Dynein light chain is a small eukaryotic protein best known as a subunit of the dynein motor complex. Here it is the target of a 118-residue nanobody, at a site made up of a helix, a neighboring strand and nearby loops. All structures and binding outcomes described here come from computation, not from measurement.

Target sequence: MQFSKVIVKDTDMNDEMMELAIRVTACAMDRFQADMDVANYIKTQFNKKYGRSWHCIVGRRFGSDVSHEERSFIYFFLGDRAILLYKSG

Starting nanobody sequence: QLQLVESGGGLVQAGGSLRLSCTASGSVYRMGWFRQGPGKEREFVASILWSVGATYYADSVKGRFTISRDNAKNTLYLQMNSLKSEDTAVYYCAAALEPSSDRSYDHWGKGTRVTVSS

A model of the two together, with the target as the first chain:
């Protein structure tokens, strides 16, 4: 599987969770055009795999400041899209 | 035993560029570059998660350095542009052979020296 360029900006995830976040995002972007649909897919997959409650934001330019559970946060770019994914609650 | 062989270090003037290479003798899961300047602790520079090509950079090198890999040659690269005297260090290639919870590195190269002159 060949990806657009992936740059991780910040994460406390372990290697396996980080790799899954990237692969699920690539899958979402292959299936959906709208940022909200991409975010919903990623969130749903992480809720299913790791339990509730995950939150996901997809966009091109945004600021964020969130509280999150330990080892359940990643902020990365896939191509020109920024993805924030974290567990809280 | 995994071997990591670095090359590409040398003397370069400030503002110049160098490309470091590191060839791994076997399969890797994650690779990265670290550096140790005179009188300093070894510090992280950049990493790449091998299978997906995901890169991560230290703030001090963002926008100037590019980490990349060539899967066919099992080789890691570090393209260093806009070099500053502060980039003077011995650069080490590092590898992890399997995923880890703390993202640690199991294997280290012997290092290649980069000297940036004014």
């Amino acid at each position: 599987m060949q990806f657009s360029k992936v740059i991780v900006k910040d994460t406390d995830m372990n290697d396996e969770m980080m790799e899954l976040a990237i692969r699920v995002t690539a899958c979402a972007m292959d299936r959906f055009q709208a940022d909200m649909d991409v975010a919903n897919y990623i969130k749903t997959q992480f809720n299913k795999k790791y339990g509730r409650s995950w939150h996901c934001i997809v966009g091109r330019r945004f600021g964020s400041d969130v509280s999150h559970e330990e080892r359940s946060f990643i902020y990365f770019f896939l191509g020109d899209r920024a993805i924030l994914l974290y567990k809280s609650g | 035993q995994l071997q990591l062989v670095e090359s590409g270090g040398g003397l370069v003037q400030a503002g110049g560029s160098l490309r470091l290479s590191c060839t791994a003798s076997g399969s890797v899961y994650r690779m990265g570059w670290f550096r140790q300047g005179p009188g300093k602790e070894r510090e992280f520079v950049a990493s790449i998660l091998w299978s997906v090509g995901a890169t991560y950079y230290a703030d001090s090198v963002k926008g100037r350095f590019t980490i990349s890999r060539d899967n066919a040659k099992n080789t890691l690269y570090l393209q260093m542009n806009s070099l500053k005297s502060e980039d003077t260090a011995v650069y080490y290639c590092a590898a992890a052979l399997e995923p880890s919870s703390d993202r640690s590195y199991d294997h280290w190269g012997k290092g290649t020296r980069v000297t940036v002159s004014s």

Numbering runs sequentially along each chain and does not follow an antibody scheme. The target's helix presents Asp15, Glu16, Met18, Glu19, Ile22 and Arg23, and its strand residues include Val6, Val8, Lys9 and Thr11. Close by are Phe3, Lys5, Met13, Asn14 and Arg71. Throughout, Arg71 and residues numbered 23 or lower belong to the target, and all others to the nanobody. Each candidate is made from the parent sequence, the best design so far, and compared with it.

The first candidate combines Tyr29Phe, Leu49Phe and Ser101Arg. In the parent, Tyr29 hydrogen-bonds to the target's Glu19 and Asp15 backbone, Leu49 rests on Met18, and the Ser101 backbone bonds to Arg71. Predicted affinity decreases. Both phenylalanines lie against the helix and Arg101 keeps the backbone bond, but the hydrogen bonds of position 29 vanish, as does one from Ser51 to Glu19. The missing tyrosine hydroxyl is a plausible cause, though it is not tested alone.

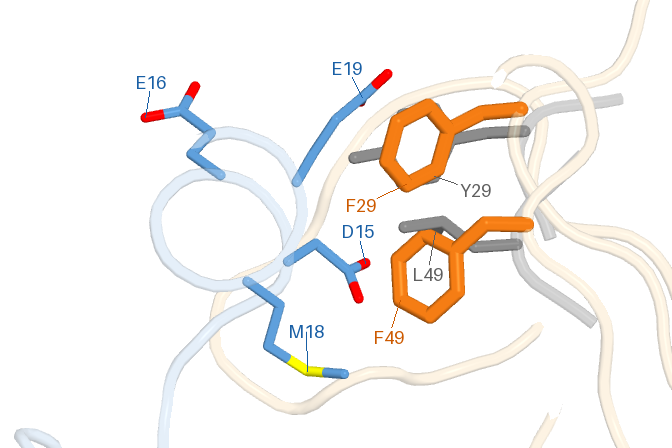
Tyr29Phe and Leu49Phe, with old side chains in gray, new ones in orange, and target Asp15, Glu16, Met18 and Glu19 in blue. Each close-up shows one of several predicted models, with close polar atoms joined by dashes; the text follows the consensus of the predictions, so the two can differ.

Next come Ser51His, Ser100Tyr and Arg103Gly. Ser51 hydrogen-bonds to target Glu19, the Ser100 backbone to Asp15, and Arg103 to the Thr11 backbone. The predicted effect is strongly negative. The nanobody cannot be placed reliably on the target, so there are no new contacts to interpret.

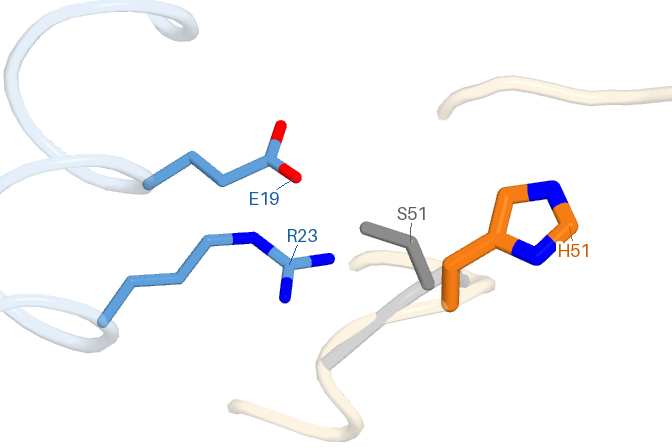
Ser51His, overlaid on the parent's pose, beside target Glu19 and Arg23.

The single change Tyr56Trp enlarges a ring that lies against Val8 and Lys9 of the target strand. Predicted affinity increases, and this candidate becomes the parent sequence. Trp56 touches Val8 and Met18, suggesting a benefit from bridging nonpolar side chains on the strand and the helix.

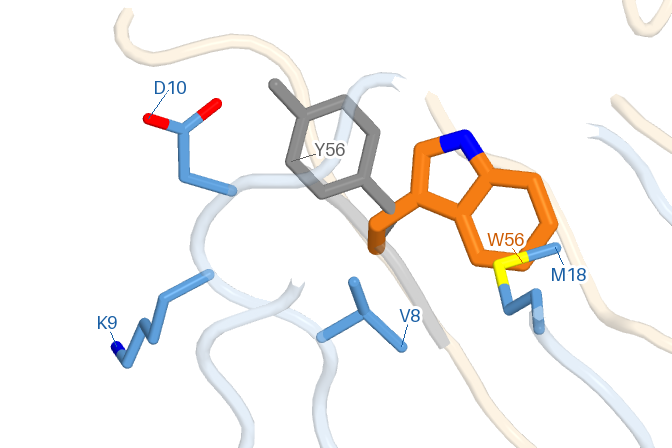
Tyr56Trp with target Val8, Lys9, Asp10 and Met18.

Tyr29Thr and Ser100Met alter two neighbors of the helix: Tyr29 contacts and hydrogen-bonds to Asp15 and Glu19, while Ser100 holds Asp15 through its backbone. Predicted affinity decreases sharply, and no dependable binding arrangement emerges. Threonine may be too short to stand in for tyrosine, but either change could be responsible.

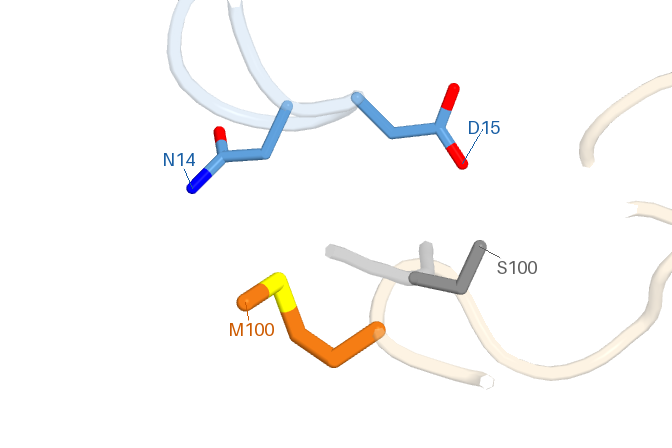
Ser100Met, overlaid on the parent's pose, near target Asn14 and Asp15.

Trp56Phe puts a smaller ring where tryptophan meets target Val8 and Met18. The predicted effect is large and negative. Phe56 still touches both, but nanobody Lys62 now sits near the like-charged Lys9, and Tyr29 loses its packing against Glu19. These shifts may contribute, although they do not clearly explain so large a loss.

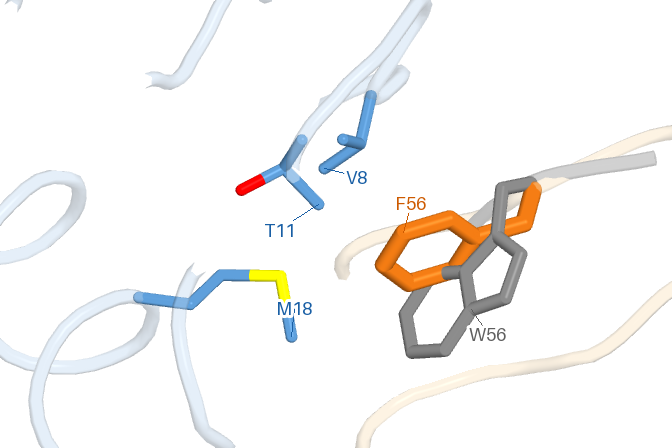
Trp56Phe with target Val8, Thr11 and Met18.

Thr55Met changes a residue whose backbone pairs with those of target Val6 and Val8. Predicted affinity is essentially unchanged, and the parent stays. Met55 preserves the pairing, gives up threonine's additional bond to Val6 and leans on Lys5. The position is probably tolerant because its main interaction uses backbone atoms.

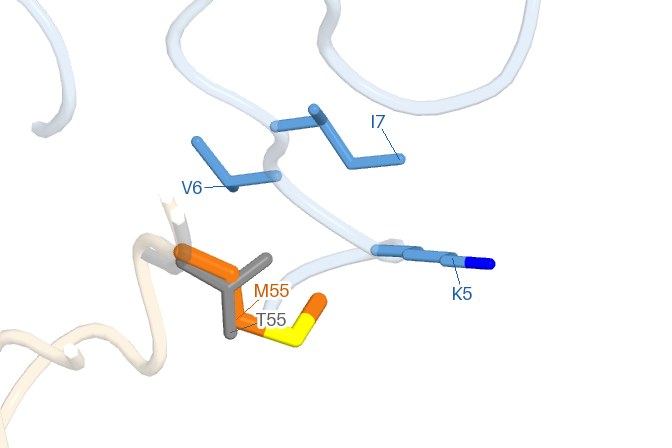
Thr55Met beside target Lys5, Val6 and Ile7.

Another candidate carries Tyr29Asn, Arg30Asn and Ser101Gln. Tyr29 spans target Asp15 and Glu19, Arg30 forms a salt bridge with Asp15, and the Ser101 backbone bonds to Arg71. There is a large decrease in predicted affinity. Both asparagines hydrogen-bond to Asp15, and Gln101 adds contacts with Asn14 and Arg71, but the nanobody shifts and Ser100 loses its bond to the Asp15 backbone. Neutral hydrogen bonds seem a poor exchange for a charge pair and an aromatic ring on this acidic surface.

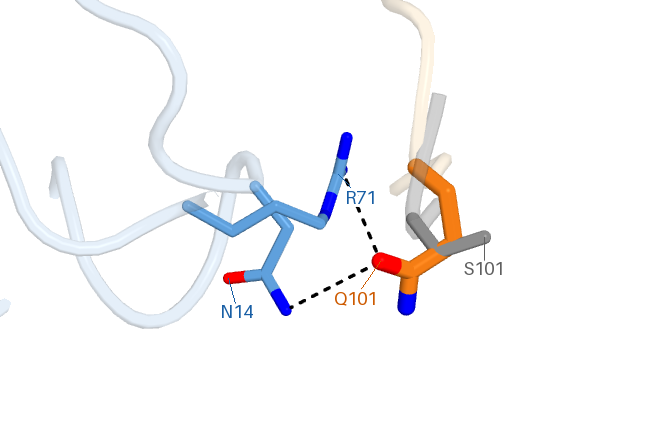
Ser101Gln with target Asn14 and Arg71.

Val52Phe enlarges a side chain nestled against target Phe3, Ile22 and Arg23. Its predicted effect is strongly negative. Phe52 touches Glu19 and Arg23 but neither nonpolar partner, while Ser51 loses its bonds to Glu19 and Arg23, and Tyr29 its bond to the Asp15 backbone. In this parent, the ring apparently cannot fit without disturbing its neighbors.

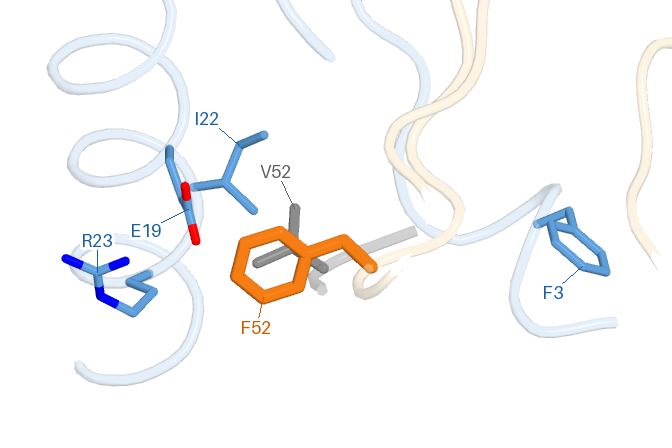
Val52Phe among target Phe3, Glu19, Ile22 and Arg23.

Tyr29Glu, Val52Tyr and Arg103Trp together replace the ring on target Asp15 and Glu19, the valine by Phe3 and Ile22, and the arginine that bonds to the Thr11 backbone. Predicted affinity decreases greatly, and the modelled complex is too uncertain to read. A glutamate facing an acidic helix may be repelled, though its share of the loss is unknown.

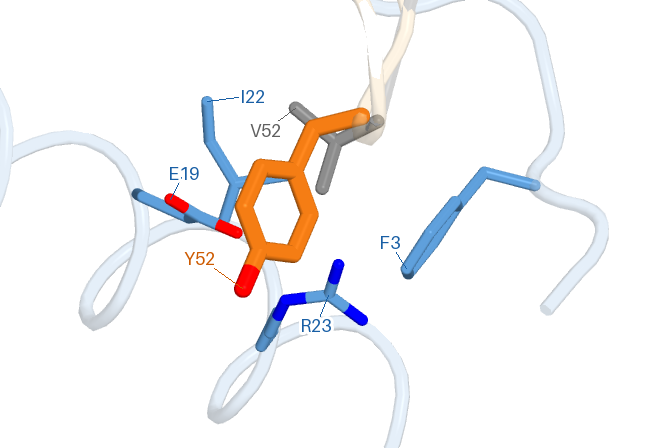
Val52Tyr, overlaid on the parent's pose, with target Phe3, Glu19, Ile22 and Arg23.

The next candidate joins Leu49Tyr, Val52Phe and Thr55Met. In the current parent, Leu49 touches target Glu19, Val52 meets Phe3, Ile22 and Arg23, and Thr55 pairs with the strand. The predicted effect is positive, and all three changes enter the parent sequence. Tyr49 hydrogen-bonds to Asp15 and lies against it and Met18, Phe52 reaches Phe3, Glu19 and Ile22, and Met55 adds Lys5. Trp56 and Arg103 also gain packing, although Tyr29 and Ser51 give up some hydrogen bonding. Since Val52Phe alone is harmful and Thr55Met alone neutral, Tyr49 may help the larger ring settle, but the gain belongs to the combination.

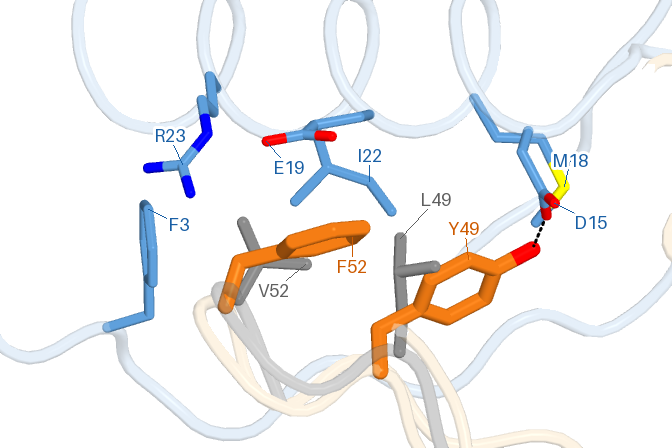
Val52Phe and Leu49Tyr with target Phe3, Asp15, Met18, Glu19, Ile22 and Arg23.

Ser51Lys and Ser101Arg introduce positive charges where Ser51 bonds to target Arg23 and the Ser101 backbone to Arg71. Predicted affinity decreases. Lys51 finds no lasting partner, Arg101 simply keeps the backbone bond, and Arg103 leaves Met18. A likely cost is the replacement of a small hydrogen-bonding group with a long, positive one beside Arg23.

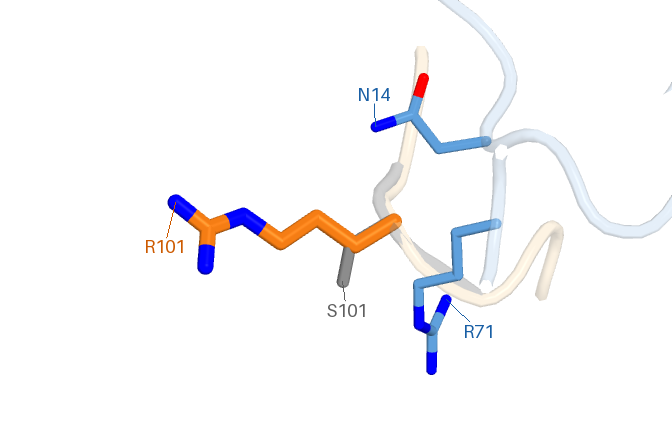
Ser101Arg near target Asn14 and Arg71.

Tyr29Arg, Phe52Tyr and Ser100Lys all face the helix, where Tyr29 contacts Asp15 and Glu19, Phe52 covers Glu19, Ile22 and nearby Phe3, and Ser100 bonds to Asp15. The predicted effect is markedly negative. Arg29 forms a salt bridge with Glu19 and Lys100 retains the backbone bonds, yet Tyr52 leaves Phe3 and Glu19, and Ser51 releases Arg23. The new charge pair seemingly cannot offset the lost contacts.

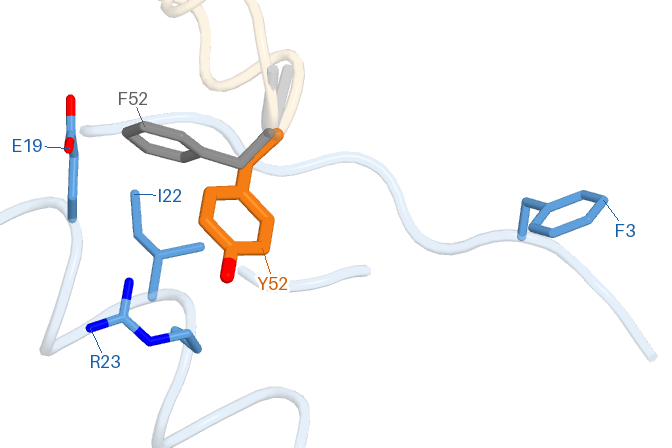
Phe52Tyr among target Phe3, Glu19, Ile22 and Arg23.

Arg30Lys, Ala54Trp and Asp102Trp change the salt bridge to target Asp15, a small residue against Val6, and one that only grazes Arg71. Predicted affinity decreases steeply, with no trustworthy placement of the nanobody. Tryptophan may crowd the strand at position 54, but this is conjecture.

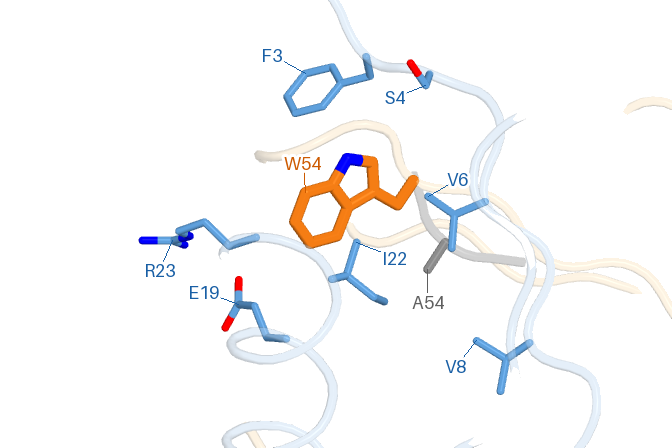
Ala54Trp with target residues including Phe3, Val6, Val8 and Ile22.

Tyr49Arg is paired with Gly53Trp. Tyr49 engages target Asp15 and Met18, whereas Gly53 makes only glancing contact with Val6. The result is a large negative predicted effect, and the binding geometry is unresolved. Either losing the tyrosine ring or adding bulk at a glycine could account for it.

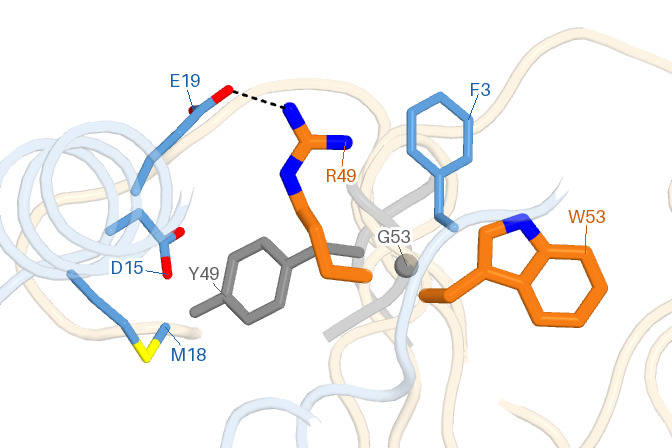
Tyr49Arg and Gly53Trp near target Phe3, Asp15, Met18 and Glu19.

A further candidate combines Ser51Lys with the reversions Phe52Val and Met55Thr. Ser51 bonds to target Arg23, Phe52 rests on Phe3, Glu19 and Ile22, and the Met55 side chain touches Lys5. Predicted affinity decreases substantially. Thr55 keeps the backbone pairing, but Lys51 scarcely reaches Arg23 and Val52 misses Phe3 and Ile22. Valine reaches both in earlier parents, so the fit at position 52 appears to depend on its neighbors.

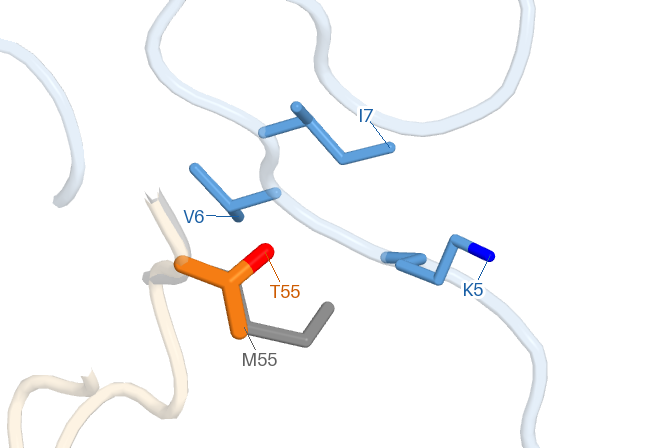
Met55Thr beside target Lys5, Val6 and Ile7.

Tyr49Ile and Arg103Gly replace two residues that touch target Met18. Tyr49 also bonds to Asp15, and Arg103 now lies along Asn14 and bonds to the Met13 backbone. The predicted effect is strongly negative, and no reliable complex is obtained. Neither new residue can form side-chain hydrogen bonds, which may leave this end of the helix poorly held.

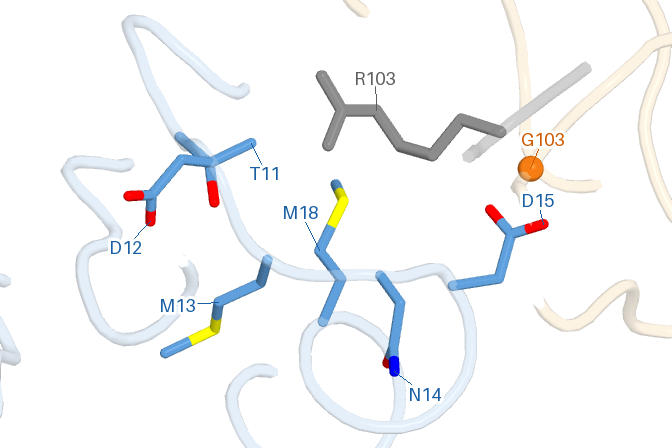
Arg103Gly, overlaid on the parent's pose, with target Thr11 through Asp15 and Met18.

Trp56Phe is now combined with Ser104Thr. In this parent, Trp56 touches target Val8 and Thr11, and Ser104 has no consistent partner on the target. Predicted affinity increases, and both changes pass into the parent sequence. Phe56 contacts Val8, Thr11 and Met18, and Phe52 gains Met18 as Arg103 loses it. Thr104 likewise makes no stable contact. Given the earlier loss with Trp56Phe alone, the smaller ring may suit the remodelled surroundings of Met18, though an indirect contribution from Thr104 cannot be excluded.

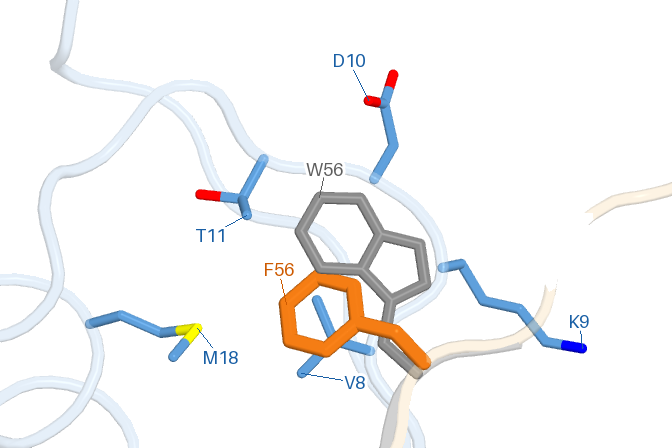
Trp56Phe with target Val8, Lys9, Asp10, Thr11 and Met18.

Ser101Arg, on its own, changes the residue whose backbone bonds to target Arg71. The predicted effect is about neutral, and the parent is retained. Arg101 keeps that bond and lies against Arg71, bringing like charges together, while nanobody Asp102 gains a salt bridge to Arg71. Attraction and repulsion may roughly cancel.

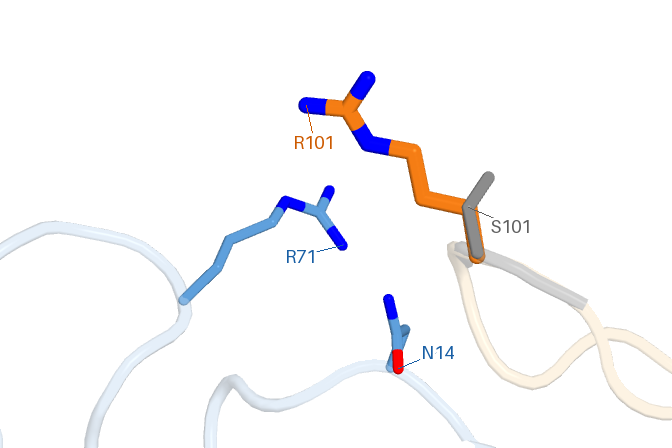
Ser101Arg with target Asn14 and Arg71.

The best design overall differs from the start by Leu49Tyr, Val52Phe, Thr55Met, Tyr56Phe and Ser104Thr. Its predicted affinity is far higher than that of the starting nanobody, and its interface is modelled with confidence.

Final nanobody sequence: QLQLVESGGGLVQAGGSLRLSCTASGSVYRMGWFRQGPGKEREFVASIYWSFGAMFYADSVKGRFTISRDNAKNTLYLQMNSLKSEDTAVYYCAAALEPSSDRTYDHWGKGTRVTVSS

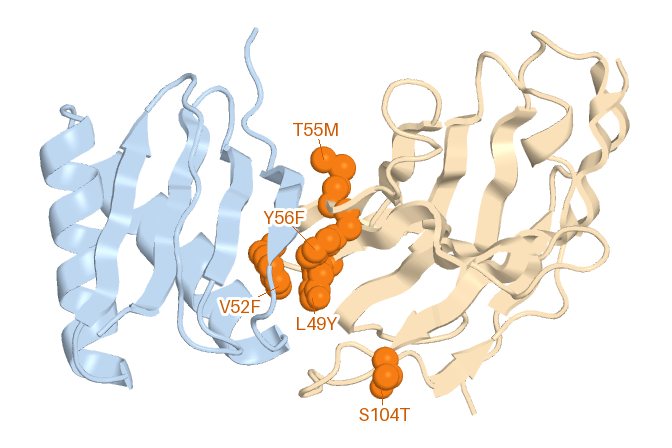
The whole final complex, with the target in pale blue, the nanobody in pale orange, and side chains that differ from the start as orange spheres.

Against this target, the predictions favor a binder that meets the acidic helix with polar groups and covers the adjoining nonpolar surface with rings. Target Asp15 is the polar center, held by the charge of Arg30, the tyrosine at 49 and the backbone of Ser100. Tyr29 bonds to Glu19, the small Ser51 to Arg23, and the long Arg103 to the Met13 backbone. Phenylalanines at 52 and 56 share Met18 and extend to Ile22 and Val8, respectively, but they are favored only in combination with other changes, in designs containing Tyr49 and Met55. Positions 55 and 101 act mainly through their backbones, accepting threonine or methionine and serine or arginine, respectively.

The predictions disfavor candidates that replace Tyr29, Arg30, Tyr49, Ser51, Ser100 or Arg103, or that put tyrosine at 52 or tryptophan at 53 or 54, although each of these cautions rests on changes made in groups. They also favor choosing the residues around target Met18 as a set, since a ring that lowers predicted affinity in one setting can be part of an improvement in another.